Designing a minibinder against a Marinimicrobia HTH-type transcriptional regulator

The binder covers a surface made of a helical face, neighbouring strands and a loop on an HTH-type transcriptional regulator from a Marinimicrobia bacterium. Hydrophobic side chains lie there among charged ones, many of them basic. The structures and binding effects described here, however plausible, are computed rather than measured.

Target sequence: MNNNQYSLIEAFGNGYKKFGHSNLMGRVVGLMLSNNGALTIDEICEALDITKTPITQICGRLVDLEIIRRVWVKGQRKQHFEIADDVFVRASINQSKLYLDNLDIAERHLEKFLIAYKNAVGKEKQSLKLICTRLIIMKEYTLKLLAADKEFIKSWESEKEKLPDVDEYLNGR

Starting minibinder, 83 residues: SDFERKVIEALREVAEEQAAEAASEDERELAYMIVKWIIELIEHMGDWESPEELIDDVEFNLEDLAAKDPKKIRRRLEKAAGQ

Backbone model:
């Protein structure tokens, strides 16, 4: 690997670690982004100097997240992997699934606390009012986030079609 | 084919057994994932002339993906396919 590839791989490793993911997961993504073509488990292990088991596990998680994809290479018996098309949109879609989980939590628990609030009196009612207020905020914030995320992805897909190629980009700098 | 179906069913049983014996969530996840990928490979390729040819490719991929006990799994698949 050249110095630019090593630098990119390390940057992705550090970036993933900063957000609470594994450093190795980030390094695999960086490798896949900078590689021309599909890689086998052995090739990933060699490139990153890591054993098979953690690489297989990380590739499995990345395939489930649709960040990388399995590729069928004619005449080859081994599994091959490469960076997914539109990987950044895929990452955004996966983040929206977390927002949907938050929305479900807020809706289910708000319903329970609203029932308790209706039946409560005195100090208990005041306490439940605070909790209901917080869950209403959680729900409405999450709904706004989901709507904004959907609109962002739609806008990006349209704008991606208009991006300059590399030569056009260099010329327009 | 009939032997492909039998091998697929045996692989699913192996995944359930290894997941049940797993010491960690990572180990459980790996057991299911490896078998899922091999089944998908079998279904995608779909062009083995014999049970032995299929089982050879399955064992090769079990080893490539760092599956637990690939030789033991091979013997299980041979039994399932009437080998």
């Amino acid at each position: 690997m050249n110095n630019n590839q090593y630098s990119l791989i390390e940057a992705f490793g550090n970036g993933y670690k900063k957000f609470g993911h594994s450093n190795l997961m980030g390094r695999v993504v960086g490798l896949m982004l900078s590689n021309n073509g599909a890689l086998t488990i052995d090739e990933i292990c060699e490139a990153l100097d890591i054993t098979k088991t953690p690489i297989t596990q990380i590739c499995g998680r990345l395939v489930d997240l649709e960040i990388i994809r399995r590729v069928w290479v004619k005449g080859q018996r081994k599994q091959h992997f490469e960076i997914a098309d539109d990987v950044f949109v895929r990452a955004s879609i996966n983040q929206s699934k977390l927002y949907l989980d938050n929305l479900d939590i807020a809706e289910r628990h708000l319903e329970k606390f609203l029932i308790a609030y209706k039946n409560a009196v005195g100090k208990e009612k005041q306490s439940l009012k605070l909790i209901c207020t917080r869950l209403i905020i959680m729900k409405e914030y999450t709904l706004k986030l989901l709507a904004a995320d959907k609109e962002f992805i739609k806008s990006w897909e349209s704008e991606k079609e208009k991006l300059p190629d590399v030569d056009e980009y260099l010329n327009g700098r | 084919s009939d032997f492909e179906r039998k091998v697929i069913e045996a692989l699913r049983e192996v995944a359930e057994e290894q997941a049940a014996e797993a010491a960690s969530e990572d180990e459980r996840e790996l057991a299911y994932m490896i078998v899922k990928w091999i089944i998908e490979l079998i279904e995608h390729m779909g062009d083995w002339e014999s049970p032995e040819e299929l089982i050879d490719d399955v064992e090769f991929n079990l080893e490539d993906l760092a599956a637990k006990d690939p030789k033991k799994i091979r013997r299980r698949l041979e039994k399932a396919a009437g080998q």

Binder helix 2 runs across target T56, G60, R70 and W72, while helix 3 meets target K52, R77 and K78. Target residues are labelled as such throughout, and all others belong to the binder. Each candidate is made from and compared with the running best, initially the starting design.

1. The predicted effect of K36F/A66L is that binding gets much weaker. Originally, K36 in helix 2 only grazes target D64, and A66, in the loop after helix 3, rests against target K52. The candidate cannot be placed reliably on the target, so its contacts are unknown. Both substitutions add hydrophobic bulk near charged residues, but either could be responsible, and neither is kept.

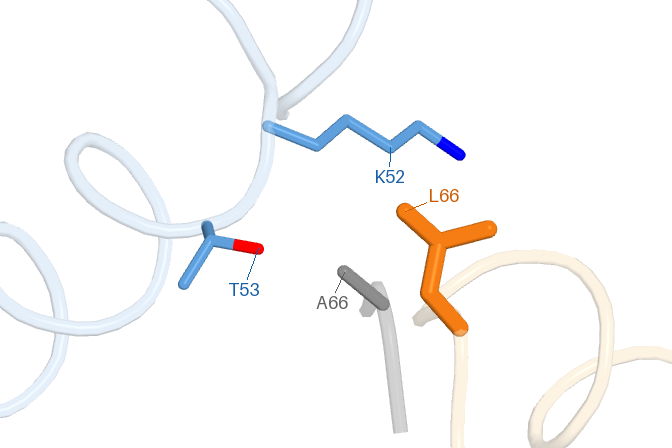
A66L is shown near target K52 and T53, with the old side chain gray, the new one orange and target residues blue. Only one of the repeated predictions is pictured each time, with dashes for its possible hydrogen bonds; the text counts only contacts that most of the models share.

2. Following E29P/I34T, the binder is predicted to bind more weakly. In helix 2, E29 forms a salt bridge with target R61 and I34 lies against target T56; neither replacement holds a steady contact. M33 also leaves target T56, and the backbone of W37 loses its hydrogen bond to target R70, although D64 gains a salt bridge to target K52. Proline and threonine both suit helices poorly and may unsettle this one, but their effects cannot be separated. The pair is dropped.

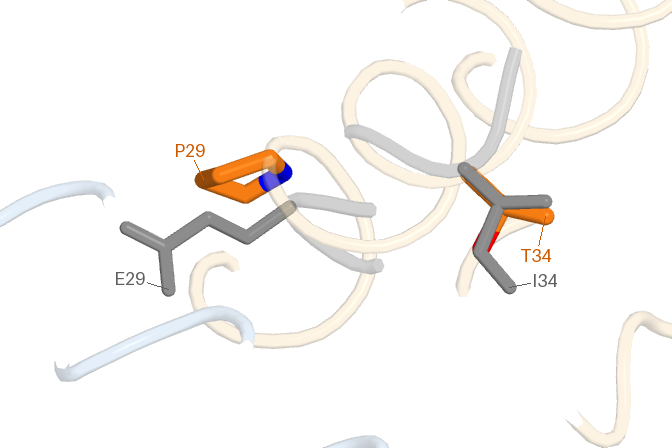
E29P/I34T is shown with the old binder laid onto the new pose and no target residue close enough to be drawn.

3. In the model, F60Y keeps affinity about unchanged. F60 in helix 3 lies against target R77 and K78, whereas tyrosine touches only the latter. D57 now leans against target R77, and E29 loses its salt bridge to target R61. The added hydroxyl appears to be tolerated without offering a benefit, and F60 stays.

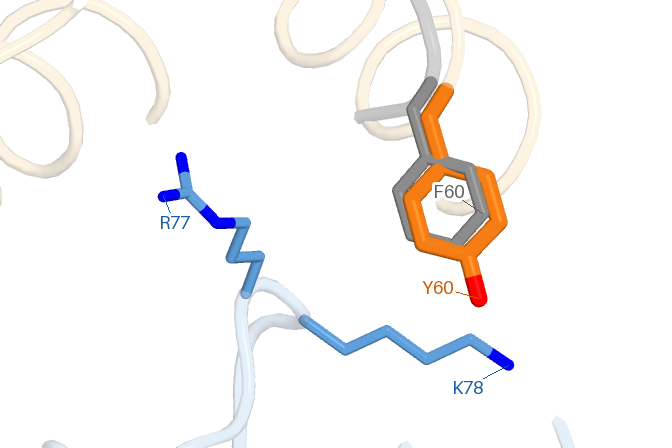
F60Y is shown beside target R77 and K78.

4. The predicted effect of A66I is weaker binding. Isoleucine touches target K52 just as alanine does, but E63 loses its backbone hydrogen bond to that lysine. Farther away, L30 leaves target T56 and the E29 salt bridge breaks, while E40 settles against target R70 and D64 pairs with target K52. A larger, branched side chain may shift the way the binder sits, so alanine is retained.

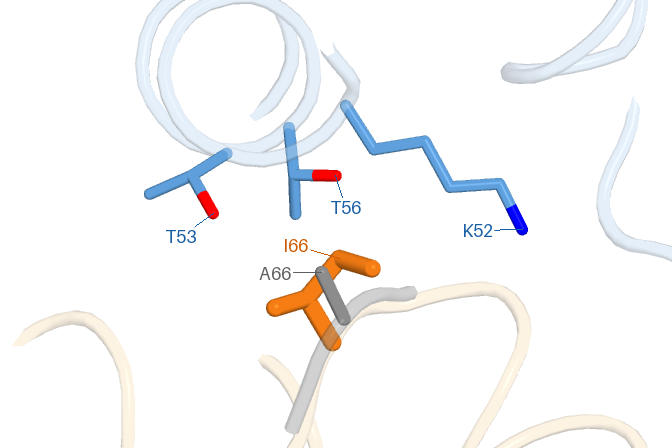
A66I is shown with target K52, T53 and T56.

5. Following L65R, the binder is expected to bind far more weakly. L65, at the end of helix 3, hydrogen-bonds through its backbone to target T56. Arginine has the same backbone groups, yet the candidate finds no dependable binding position. Leucine may help seat this end of the helix in a way that a long, charged side chain cannot. L65 remains.

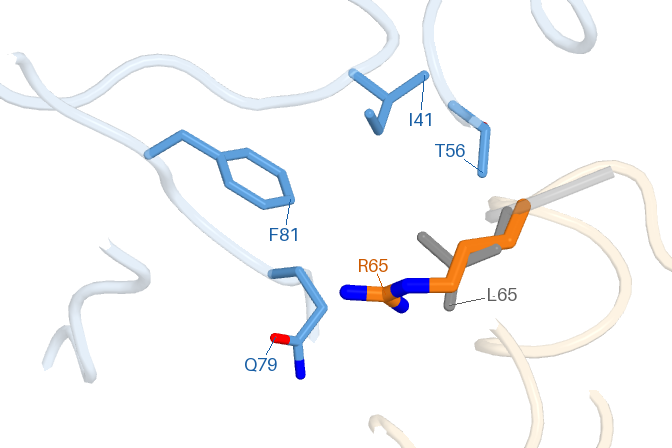
L65R is shown with the variant laid onto the earlier design's pose, near target I41, T56, Q79 and F81.

6. N61K is predicted to lower affinity sharply. N61 in helix 3 hydrogen-bonds to the backbone of target R77, and with lysine the placement of the whole binder becomes uncertain. A short amide is well suited to meeting a loop's backbone. Lysine probably overshoots, and it brings positive charge toward target R77 and K78. The substitution is discarded.

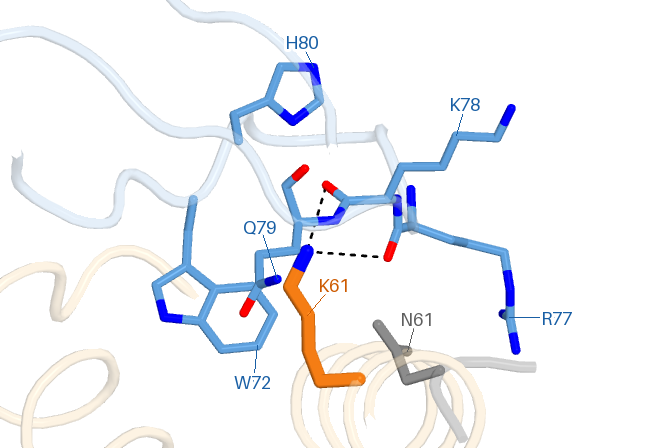
N61K is shown with target W72, R77, K78, Q79 and H80.

7. The expected effect of M33F is that binding gets stronger. M33 in helix 2 touches target T56 and G60, and phenylalanine shifts the contact to target G60 and R61. Elsewhere, D57 comes to rest against target R77. Glycine has no side chain and leaves an open patch on the target helix, which a flat ring plausibly covers better than methionine does. This candidate becomes the running best.

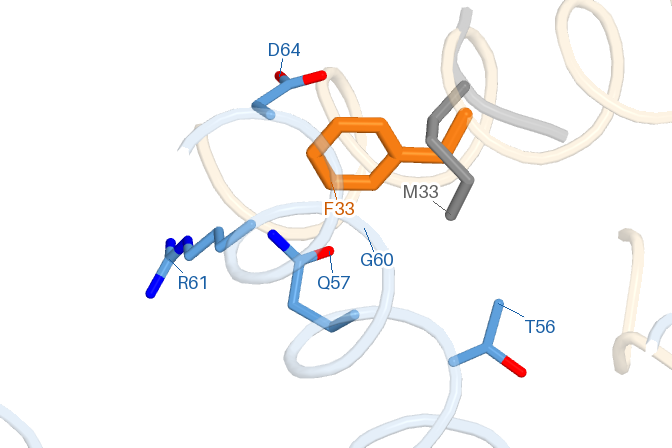
M33F is shown with target T56, Q57, G60, R61 and D64.

8. Following L41Y, the modelled binder holds the target about as strongly as before. Both leucine and tyrosine at this helix 2 position lie against target W72. Near the start of the helix, D26 and L30 gain contact with target Q57, D26 also through a backbone hydrogen bond. Neither these additions nor a ring beside the tryptophan bring an evident advantage, and the substitution is not carried forward.

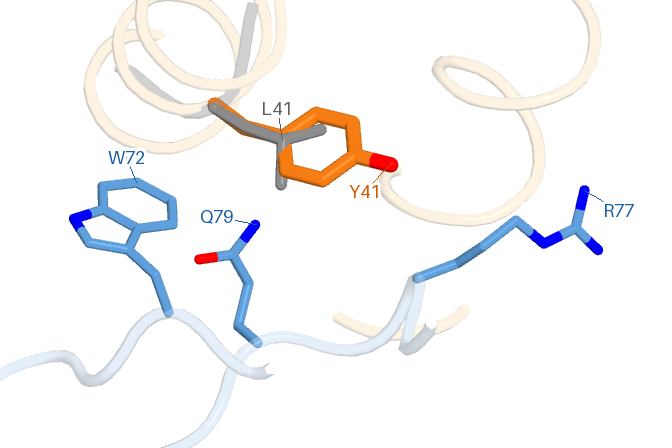
L41Y is shown near target W72, R77 and Q79.

9. H44F lowers predicted affinity by a large margin. In the running best, H44 in helix 2 both touches target W72 and hydrogen-bonds to it. Phenylalanine preserves the touch but has no polar atom to make the bond. This suggests that the ring nitrogens of histidine matter and that aromatic character alone is insufficient. H44 is kept.

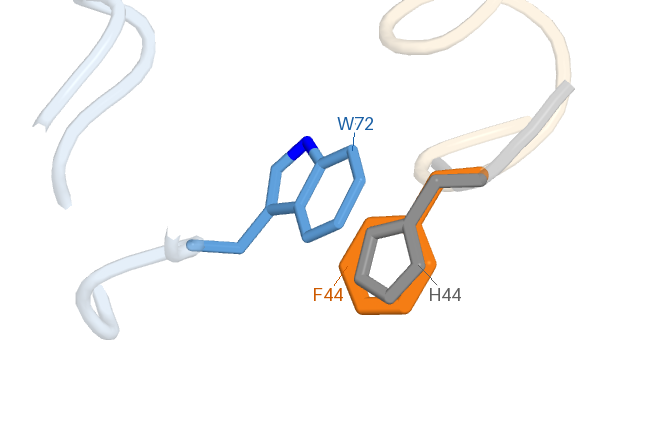
H44F is shown beside target W72.

10. The computed effect of E29L/E40Y is much weaker binding. In the running best, E29 hydrogen-bonds to target Q57 and pairs with target R61, while E40, farther along helix 2, lies against target R70 and forms a salt bridge with it. The candidate has no trustworthy bound arrangement. Removing acidic partners from these arginines is a plausible cause, though the loss cannot be assigned to either substitution. Both glutamates stay.

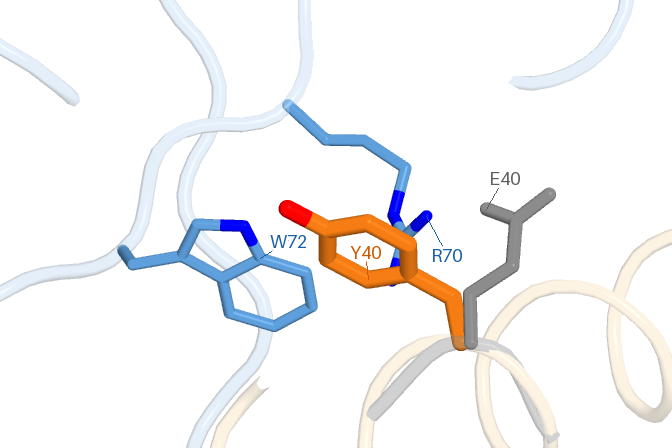
E40Y is shown with the variant laid onto the earlier design's pose, near target R70 and W72.

11. Following L41M, the binder is predicted to bind more strongly. Methionine lies against target W72 as leucine does, and D57 stops leaning on target R77, so the contacts do not explain the gain. A flexible, unbranched side chain may fit the tryptophan more closely than either leucine or tyrosine. L41M joins M33F in the running best.

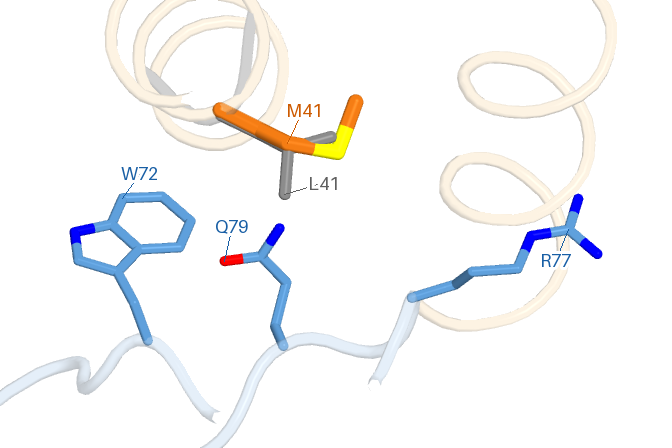
L41M is shown near target W72, R77 and Q79.

12. H44N lowers the computed affinity. Asparagine still touches target W72 but, despite being polar, does not reproduce the hydrogen bond of histidine. Taken with H44F, this suggests that the position needs a polar atom held at the right reach and angle, which neither replacement supplies. The running best is unchanged.

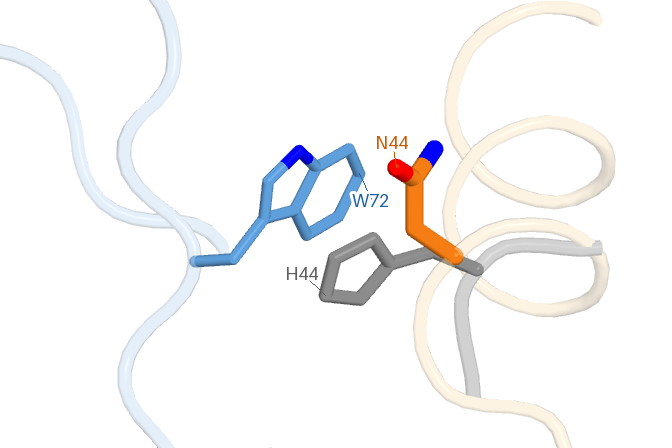
H44N is shown beside target W72.

13. The predicted effect of W37M is that binding gets neither stronger nor weaker. W37 in helix 2 spans target T56, C59, G60, R70 and F81. Methionine keeps the contacts with target R70 and F81, along with the backbone hydrogen bond to that arginine. F33 trades target R61 for target T56 and C59, apparently covering surface that tryptophan vacates. L30 gains contact with target Q57 as E29 loses its hydrogen bond there, and E40 no longer presses against target R70. The changes seem to balance, and this candidate is not adopted.

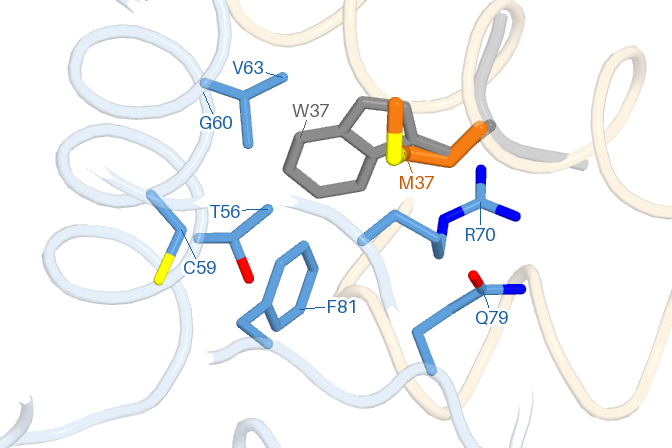
W37M is shown with target T56, C59, G60, V63, R70, Q79 and F81.

14. Following K36R/W37M, the binder is expected to bind more strongly. Where K36 scarcely reaches target D64, arginine forms a salt bridge with it. M37 and F33 rearrange as in the previous candidate, and I34 leaves target T56. Because W37M alone makes little difference, the gain points to K36R, at least alongside M37. The longer reach and broad charged group of arginine probably suit the aspartate better. Both substitutions enter the running best.

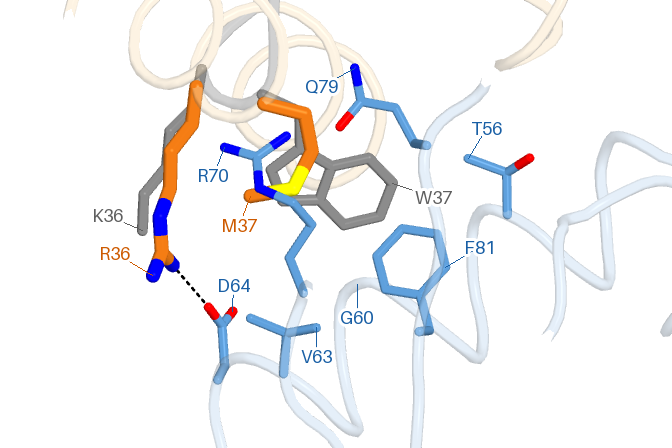
K36R/W37M is shown with target T56, G60, V63, D64, R70, Q79 and F81.

15. E29D leaves predicted affinity essentially unchanged. The shorter aspartate loses the salt bridge to target R61 and makes no lasting contact of its own. That bridge therefore seems dispensable here, perhaps because D26 also pairs with target R61 in the running best. E29 is retained.

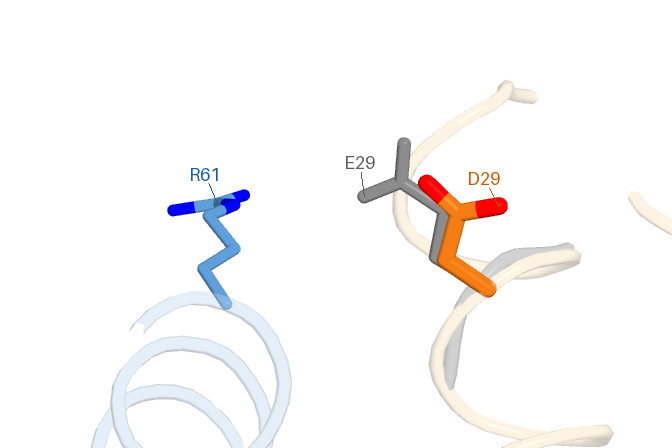
E29D is shown with target R61.

The overall best is candidate 14, which differs from the start by M33F/K36R/W37M/L41M, all in helix 2. It is predicted to bind far more strongly than the starting design, with a confidently modelled interface.

Final sequence: SDFERKVIEALREVAEEQAAEAASEDERELAYFIVRMIIEMIEHMGDWESPEELIDDVEFNLEDLAAKDPKKIRRRLEKAAGQ

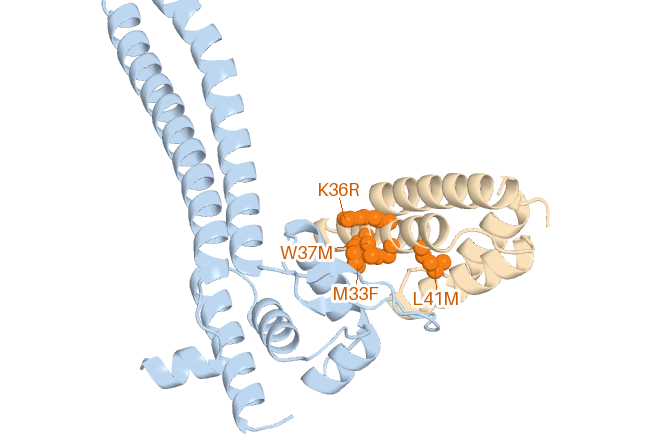
The whole final complex is shown with the target pale blue, the binder pale orange and the side chains that differ from the start as orange spheres.

For this target, the predictions favor a hydrophobic centre on helix 2 with matched charges around it. Phenylalanine at 33 covers target T56, C59, G60, V63 and F81, with L30 alongside, and position 37 accepts methionine or tryptophan. Arginine at 36 reaches target D64, and E40 pairs with target R70. Against target W72, methionine is preferred at 41 and histidine at 44, although the histidine's hydrogen bond is not evident in the final model. The salt bridge from position 29 appears optional.

On helix 3 and the following loop, the favored design has D57 paired with target R77, an aromatic ring at 60, a short amide at 61, leucine at 65 and a small residue at 66. The predictions argue against long basic side chains at 61 and 65, phenylalanine or asparagine at 44, and branched bulk at 66. K36F/A66L, E29P/I34T and E29L/E40Y are also disfavored, with the evidence applying to each pair as a whole.